Designing an antibody Fv against a Sphingomonas DUF6894 domain-containing protein

The target, a DUF6894 domain-containing protein from Sphingomonas, has this sequence: MLRYFFYIRDGQTFVDLQGTELADIHAAKREAVQFAGHLLSDQPDTAWDGTKWVLRVTDANDLTLFSLTFFATDGAVNCH

The starting design is an antibody Fv with these chains: VH: EVQLVESGGGVVQPGRSLRLSCAASGFRFVLYNMHWVRQAPGKGLEWVAVIRRVAFKQYYADSVKGRFTISRDNSKSTLYLQMNNLRAEDTAVYYCARFVNMEIYDSGEKRYEFDYWGQGTLVTVSS VL: QSVLTQPPSVSAAPGQKVTISCSGSSSIIGKNDVSWYQQLPGTAPKLLIYDNNKRASGIPDRFSGSKSGTSATLGITGLQTGDEADYYCGTTDISTGVSVFGGGTKLTVL

The predicted pose of the binder on its target:
Amino acid sequence: MLRYFFYIRDGQTFVDLQGTELADIHAAKREAVQFAGHLLSDQPDTAWDGTKWVLRVTDANDLTLFSLTFFATDGAVNCH
Amino acid sequence: EVQLVESGGGVVQPGRSLRLSCAASGFRFVLYNMHWVRQAPGKGLEWVAVIRRVAFKQYYADSVKGRFTISRDNSKSTLYLQMNNLRAEDTAVYYCARFVNMEIYDSGEKRYEFDYWGQGTLVTVSS
Amino acid sequence: QSVLTQPPSVSAAPGQKVTISCSGSSSIIGKNDVSWYQQLPGTAPKLLIYDNNKRASGIPDRFSGSKSGTSATLGITGLQTGDEADYYCGTTDISTGVSVFGGGTKLTVL
């Protein structure tokens, strides 16, 4: 069991001071995807405002273990 | 603005079950750890349980462990408390409380506090 | 018996000053930040002080907080009859979220 810290940056920085004890890094990646799903569902229009957001996961020493980055891009030029 | 509205309280006999709900609005519910805190008549505040925003990890006071289950539904911005095998000592007003454990603003200021509370719902366990 | 110890009651006249103590172990108060909550009669608790000494939004500056070692103190100056309430200190374990409150202090304004 290790403790993983989940930080969110979407124009503001949300700091995780408590962390979450999980079995291993595979469990941490699964929980990160699930948490990201909740964040996207909560504000579905956020991706289209041109801002990317990042979910960064660290260990207790603030070492980045992995991150998830989300953004949306229009595929066609509709106006400028 | 921030609102927390508890419901589901009532009078029940010992050994019965009851489910409390807390409807949250005015903030991004998904970003917060959520707690239940209770207060027996004429007594002080007693922390009951927390559910974490990540992995929905749960922690309970020893007095309710094994009998109560805290849960959340982020799509409905709702916190729940399932109370089984109720006892007379569980009689209390139950508060839903939002806990701040993150920096939302500018500096590295760290916050660890219950910043918003609901009005409470009364649970009476009477034989 | 609360892990955090508060006097059961304090009293003072309008305009006076009062302090309310909150004591615990070094593993609780020494390690964790203290917050203070006001509960007016018949209402839900409200945050007064967080991070040991910072006032919540809308709280007048006659309310103050401090922490030293294993003790925290809530100070109230210029007492008003509307300050008559129960006051609780609280701490939270940073690693789990498990929280504890003091037994509460009833403030009477005479």
């Amino acid at each position: 069991m290790l403790r993983y810290f989940f930080y969110i940056r979407d124009g503001q920085t949300f700091v995780d001071l408590q962390g979450t004890e999980l079995a291993d890094i595979h469990a941490a990646k699964r929980e990160a995807v699930q948490f990201a799903g909740h964040l996207l569902s909560d504000q579905p229009d956020t991706a289209w405002d041109g801002t990317k957001w990042v979910l960064r996961v660290t260990d207790a020493n603030d070492l980045t273990l992995f991150s998830l980055t989300f953004f949306a891009t229009d595929g066609a030029v509709n106006c400028h | 603005e921030v609102q927390l509205v508890e419901s589901g309280g009532g009078v029940v006999q010992p050994g019965r079950s009851l489910r409390l709900s807390c409807a949250a609005s005015g903030f991004r519910f998904v970003l917060y750890n959520m707690h239940w805190v209770r207060q027996a008549p004429g007594k002080g505040l007693e922390w009951v349980a927390v559910i974490r925003r990540v992995a929905f990890k749960q922690y309970y006071a020893d007095s309710v462990k094994g009998r109560f289950t805290i849960s959340r539904d982020n799509s409905k911005s709702t916190l729940y408390l399932q109370m089984n095998n109720l006892r007379a000592e569980d009689t209390a007003v139950y508060y839903c409380a939002r806990f701040v454990n993150m920096e939302i603003y500018d500096s590295g200021e760290k916050r660890y506090e219950f910043d918003y509370w609901g009005q409470g719902t009364l649970v009476t366990v009477s034989s | 018996q609360s892990v955090l110890t508060q006097p059961p009651s304090v009293s003072a006249a309008p305009g006076q000053k009062v302090t309310i103590s909150c004591s615990g172990s070094s593993s609780i108060i020494g390690k964790n930040d203290v917050s203070w909550y006001q509960q007016l009669p018949g209402t839900a608790p409200k945050l007064l002080i967080y991070d040991n000494n910072k006032r919540a939004s809308g709280i007048p500056d006659r309310f103050s907080g401090s922490k030293s070692g294993t003790s925290a103190t809530l100070g109230i100056t210029g007492l008003q009859t509307g300050d008559e309430a129960d006051y609780y200190c609280g701490t939270t374990d940073i690693s789990t979220g498990v929280s504890v409150f003091g037994g509460g202090t009833k403030l009477t304004v005479l």

The site has a helical part, where target F35, H38 and L39 lie between the acidic E31 and D42 in sequence. It also takes in strand residues such as target R3, F6, T20 and E21, and loop residues from D10 to Q18. Numbering is sequential along each chain and follows no antibody scheme.

All structures and binding outcomes here are computer predictions, not measurements. Each candidate is made from, and compared with, the working design, meaning the best design so far.

Here's what heavy-chain F56V, in CDR-H2, does to this binder: it lowers predicted affinity. The phenylalanine rests against target H38, whereas valine finds no lasting partner, probably because it is too short. Other contacts shift too, with gains at target V15, L17 and Q18 and losses at T20 and F35. The phenylalanine stays.

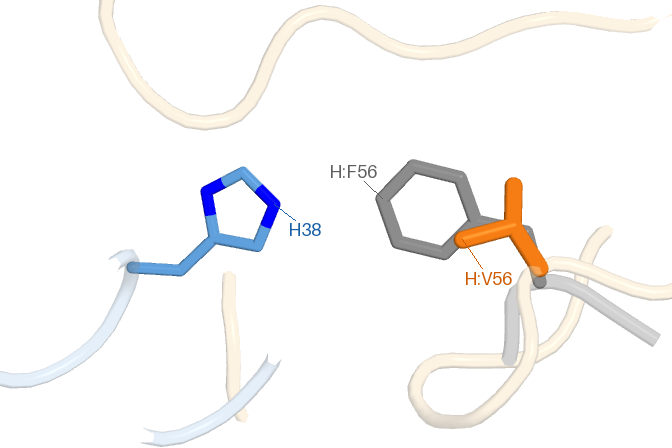
Heavy-chain F56V is shown beside target H38, with the old side chain gray, the new one orange and the target blue. The close-ups each come from a single predicted structure, whose polar contacts are dashed; only those that persist from model to model count as bonds in the text.

Engineered into the working design, the heavy-chain R28K substitution loosens predicted binding. This CDR-H1 arginine forms salt bridges with target D10 and D42 and lies against Q43. With lysine, the complex cannot be modelled reliably, so the new contacts are unknown. Both residues are positive, which suggests that arginine's broad guanidinium group matters for engaging two acids at once. The substitution is dropped.

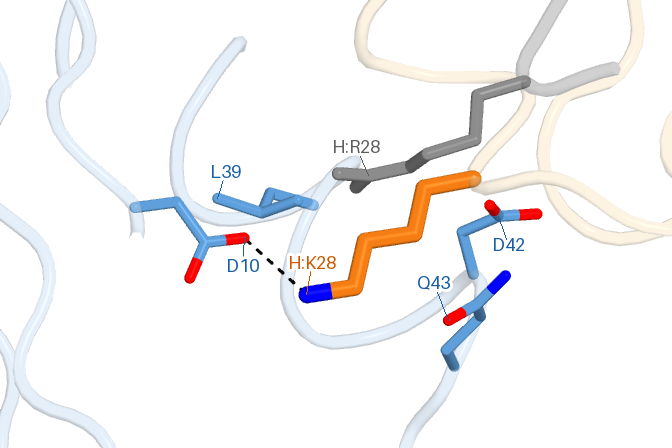
Heavy-chain R28K is shown with target D10, L39, D42 and Q43.

The candidate combining heavy-chain R28G and Y112Q is compared with the working design, and its predicted binding is judged far worse. Glycine removes the side chain that bridges target D10 and D42, while glutamine replaces a CDR-H3 ring that touches target Q18. No dependable binding geometry emerges, and the loss cannot be divided between the two substitutions. Neither is kept.

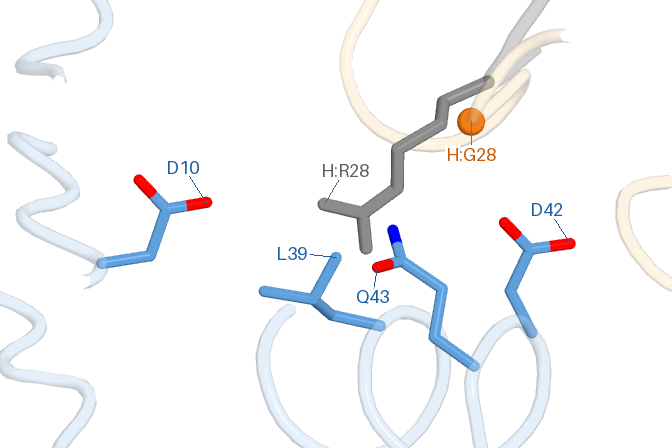
Heavy-chain R28G is shown with target D10, L39, D42 and Q43.

Here's the takeaway for heavy-chain N33F: predicted binding deteriorates sharply. The CDR-H1 asparagine hydrogen-bonds to target Q18. A phenylalanine side chain cannot make that bond and needs much more room. Either could explain the result, although its placement is too uncertain to tell. The asparagine remains.

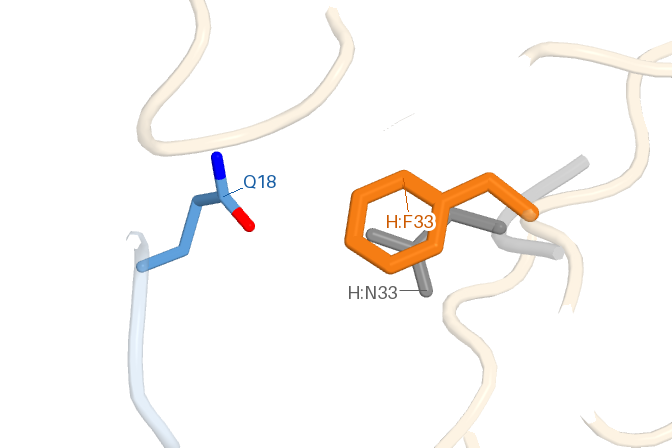
Heavy-chain N33F is shown with target Q18.

Here's what heavy-chain E103I does: it leaves predicted affinity about the same. The CDR-H3 glutamate touches target V15, and isoleucine touches both V15 and L17. A nonpolar side chain looks well matched to these neighbours, yet the added contact brings no clear benefit. The working design keeps its glutamate.

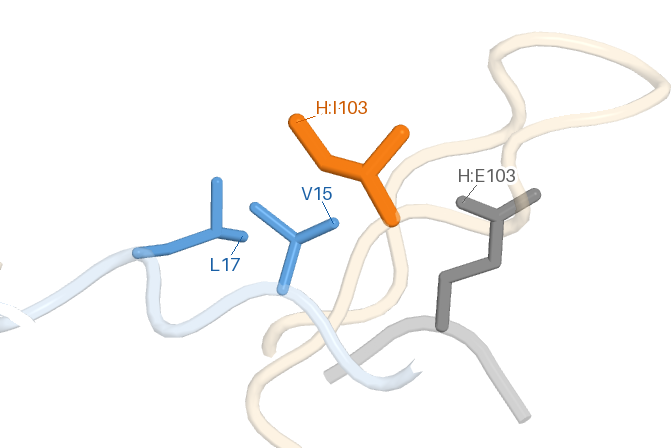
Heavy-chain E103I is shown with target V15 and L17.

Built into the working design, heavy-chain Y112L tightens predicted binding. Where tyrosine meets only target Q18, leucine sits against both L17 and Q18, and light-chain I94 gains a backbone hydrogen bond to target Q18. The smaller, branched side chain may fit this loop more closely while giving target L17 a nonpolar partner. This candidate becomes the working design.

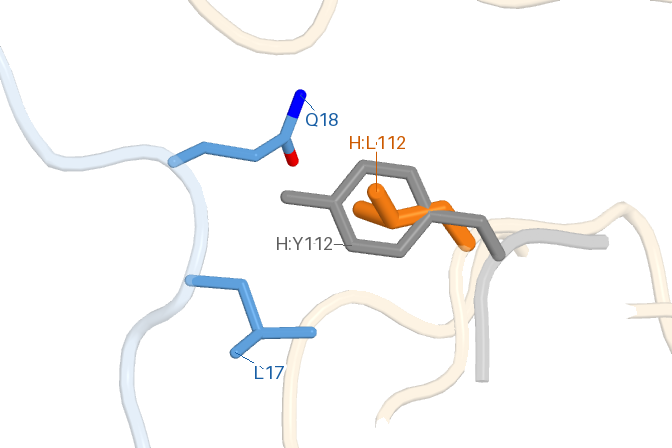
Heavy-chain Y112L is shown with target L17 and Q18.

Set against the working design, the candidate with heavy-chain V54Q and light-chain G97M is predicted to bind far worse. The CDR-H2 valine nestles among target F6, T20 and F35. Glutamine keeps the two aromatic contacts, loses target T20 and hydrogen-bonds to target D16. In CDR-L3, methionine presses on target Q18, which glycine only grazes.

Elsewhere, heavy-chain R52 gives up its proximity to target R3 and Q18 for a salt bridge with D16, and heavy-chain R28 loses a hydrogen bond to target Q43. A longer, polar side chain may sit poorly against the aromatic patch, but either substitution could be responsible. Both are discarded.

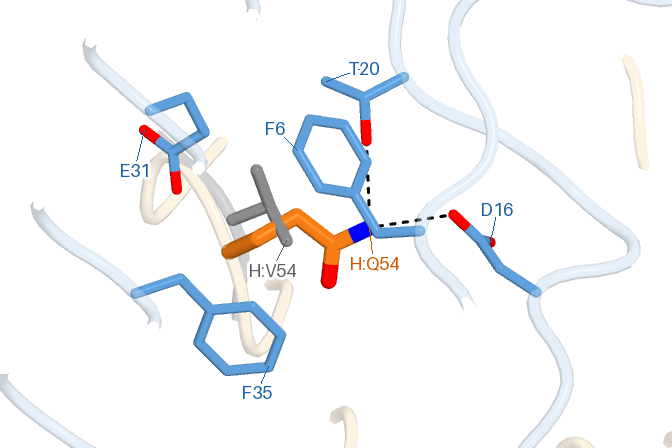
Heavy-chain V54Q is shown with target F6, D16, T20, E31 and F35.

The takeaway for heavy-chain R52Q with heavy-chain V100G is that predicted binding improves. The CDR-H2 arginine touches target Q18 and hydrogen-bonds to the backbone of G19, but it also holds a positive charge near target R3. Glutamine merely brushes target T20. Neither valine nor glycine at heavy-chain position 100, in CDR-H3, contacts the target consistently, and light-chain I94 loses its contact with target L17.

Relief of charge repulsion may outweigh the lost contacts, or glycine may let CDR-H3 settle differently. The two effects cannot be separated here, and both substitutions are carried forward.

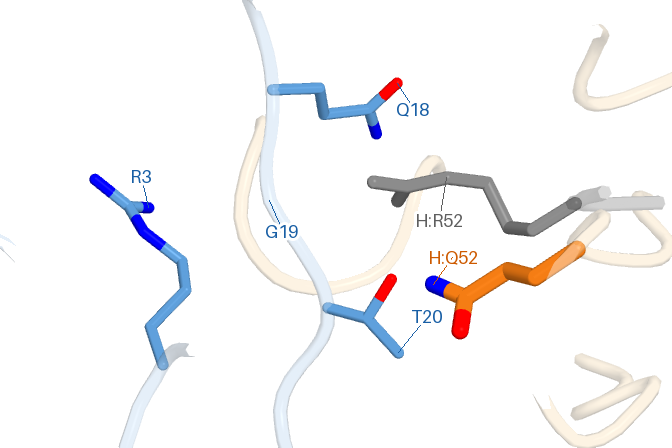
Heavy-chain R52Q is shown with target R3, Q18, G19 and T20.

Here's what heavy-chain I104L does to the binder: it keeps predicted affinity essentially unchanged. Both isomers lie against target F14 from CDR-H3, and leucine also reaches target Q12. Either seems to cover the aromatic ring adequately, and the isoleucine is retained.

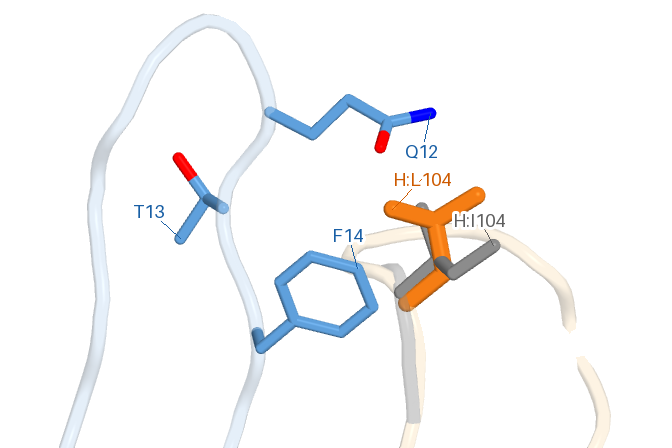
Heavy-chain I104L is shown with target Q12, T13 and F14.

Introduced into the working design, light-chain I94T strengthens predicted binding. The CDR-L3 isoleucine leans on target R3 and Q18. Threonine replaces that packing with a hydrogen bond to target R3 and preserves the backbone hydrogen bond to Q18. A hydroxyl is plausibly a better neighbour for arginine than a hydrocarbon is. Although heavy-chain L31 loses touch with target L39, this candidate becomes the working design.

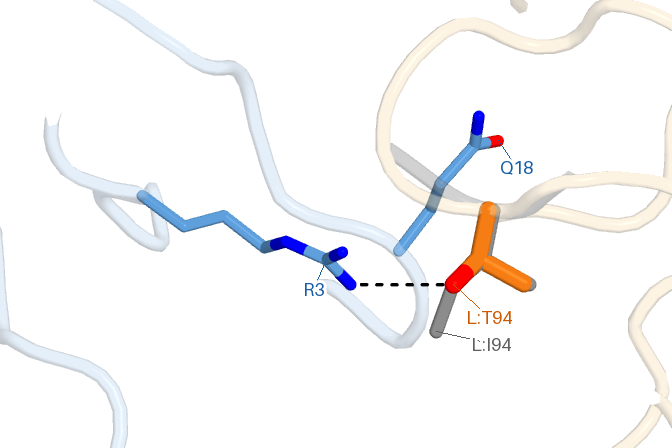
Light-chain I94T is shown with target R3 and Q18.

The heavy-chain A55Y candidate is weighed against the working design, and its predicted binding is much worse. The CDR-H2 alanine touches target E31. Tyrosine adds target L22, and heavy-chain Y105 picks up target T13. However, heavy-chain K57 loses its hydrogen bond to the backbone of target E21, and heavy-chain F99 comes away from target Q18. The large ring probably displaces its surroundings, and the alanine stays.

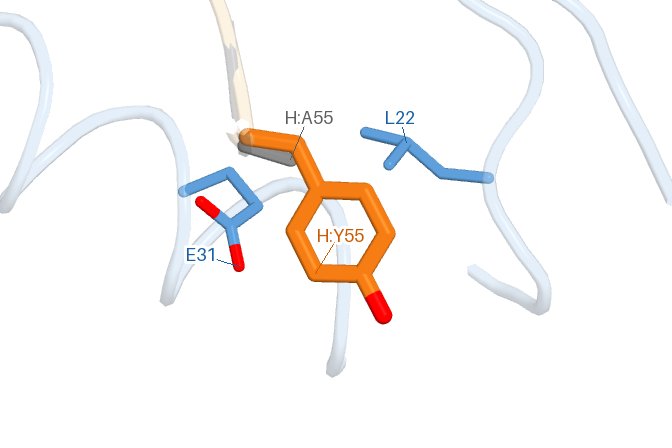
Heavy-chain A55Y is shown with target L22 and E31.

Here's the takeaway for heavy-chain R28S with heavy-chain D106I: predicted binding falls steeply. Serine loses both salt bridges and only skims target D42 and Q43. In CDR-H3, isoleucine gives up the aspartate's faint contact with target V15. Backbone hydrogen bonds from heavy-chain N101 and E103 to target L17 and V15 also disappear, though new contacts form at target R3, F35 and L39. The missing salt bridges are a likely cause, but the CDR-H3 change may contribute. Neither substitution is adopted.

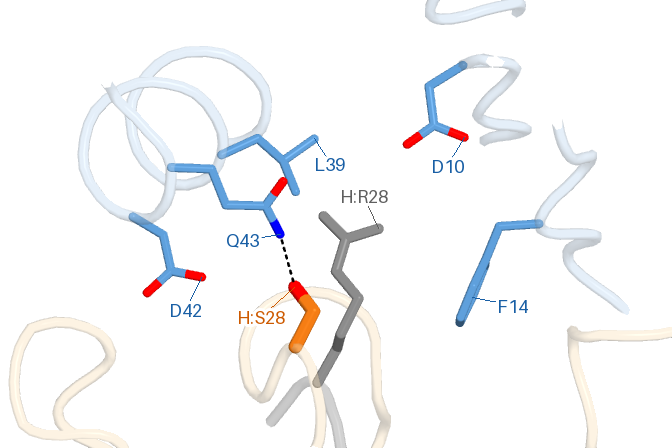
Heavy-chain R28S is shown with target D10, F14, L39, D42 and Q43.

Here's what light-chain S95R does: it leaves predicted affinity roughly where it is. The CDR-L3 serine already touches target E21, and arginine adds a salt bridge to it. The cost of desolvating and ordering a long, charged side chain may cancel that attraction. The serine is kept.

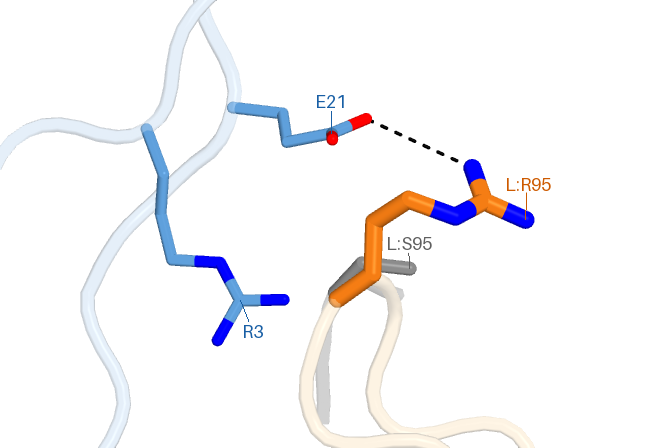
Light-chain S95R is shown with target R3 and E21.

Engineered into the working design, heavy-chain V54L greatly loosens predicted binding. Leucine retains valine's contacts with target F6, T20 and F35 and adds E31. Heavy-chain A55 gains a backbone hydrogen bond to target E31 and heavy-chain Y105 meets target T13, while heavy-chain V30 loses target L39. These contacts do not explain so large a drop. Since the glutamine candidate also fares badly, the position may need valine's compact shape. The valine remains.

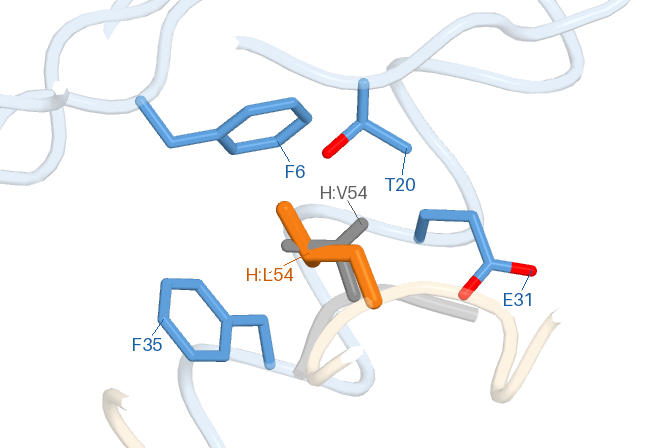
Heavy-chain V54L is shown with target F6, T20, E31 and F35.

Heavy-chain R28K, now made in the current working design, is judged far worse in predicted binding. Lysine keeps the salt bridge to target D10 but loses arginine's bridge to D42 and its contact with Q43. This supports the inference that positive charge alone is insufficient here. The arginine stays.

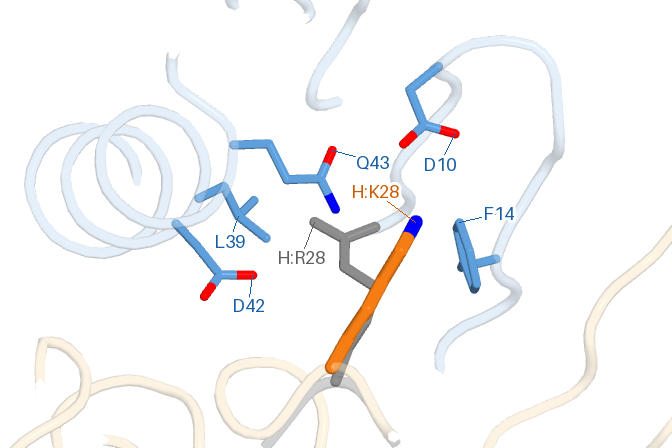
Heavy-chain R28K is shown with target D10, F14, L39, D42 and Q43.

The best design overall carries heavy-chain R52Q, V100G and Y112L with light-chain I94T, and it is predicted to bind far better than the start. Its sequence is: VH: EVQLVESGGGVVQPGRSLRLSCAASGFRFVLYNMHWVRQAPGKGLEWVAVIQRVAFKQYYADSVKGRFTISRDNSKSTLYLQMNNLRAEDTAVYYCARFGNMEIYDSGEKRLEFDYWGQGTLVTVSS VL: QSVLTQPPSVSAAPGQKVTISCSGSSSIIGKNDVSWYQQLPGTAPKLLIYDNNKRASGIPDRFSGSKSGTSATLGITGLQTGDEADYYCGTTDTSTGVSVFGGGTKLTVL

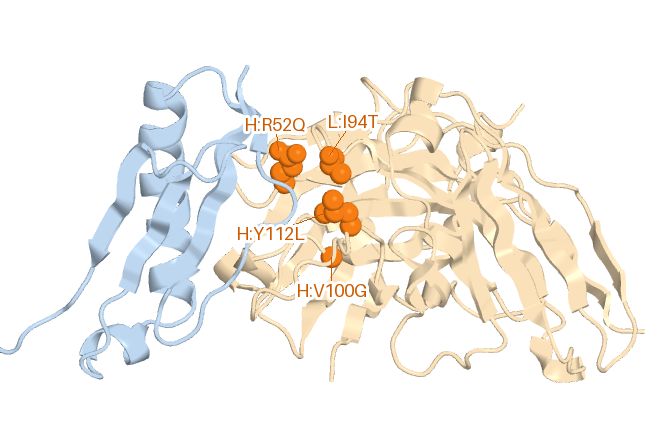
The final complex is shown with the target pale blue, the binder pale orange and the side chains that differ from the start as orange spheres.

The predictions favor an arginine at heavy-chain position 28 to span target D10 and D42, and a small hydrogen-bonding asparagine at heavy-chain 33 for target Q18. In CDR-H2 they favor compact residues, heavy-chain V54 against target F6, T20 and F35 and heavy-chain A55 beside target E31, followed by the aromatic heavy-chain F56 on target H38. Along the target loop, heavy-chain N101, E103 and Y105 pair backbone to backbone with target L17, V15 and T13, while leucine suits heavy-chain 112 beside target L17 and Q18. Near target R3, neutral polar side chains are preferred: threonine at light-chain 94 and possibly glutamine at heavy-chain 52, which is seen only alongside heavy-chain G100.

The predictions argue against replacing heavy-chain R28, shrinking heavy-chain F56, or adding bulk at heavy-chain 33, 54 or 55. Extra contacts at heavy-chain 103 and 104 or light-chain 95 bring no clear predicted gain, so this target appears to reward fit more than added contact.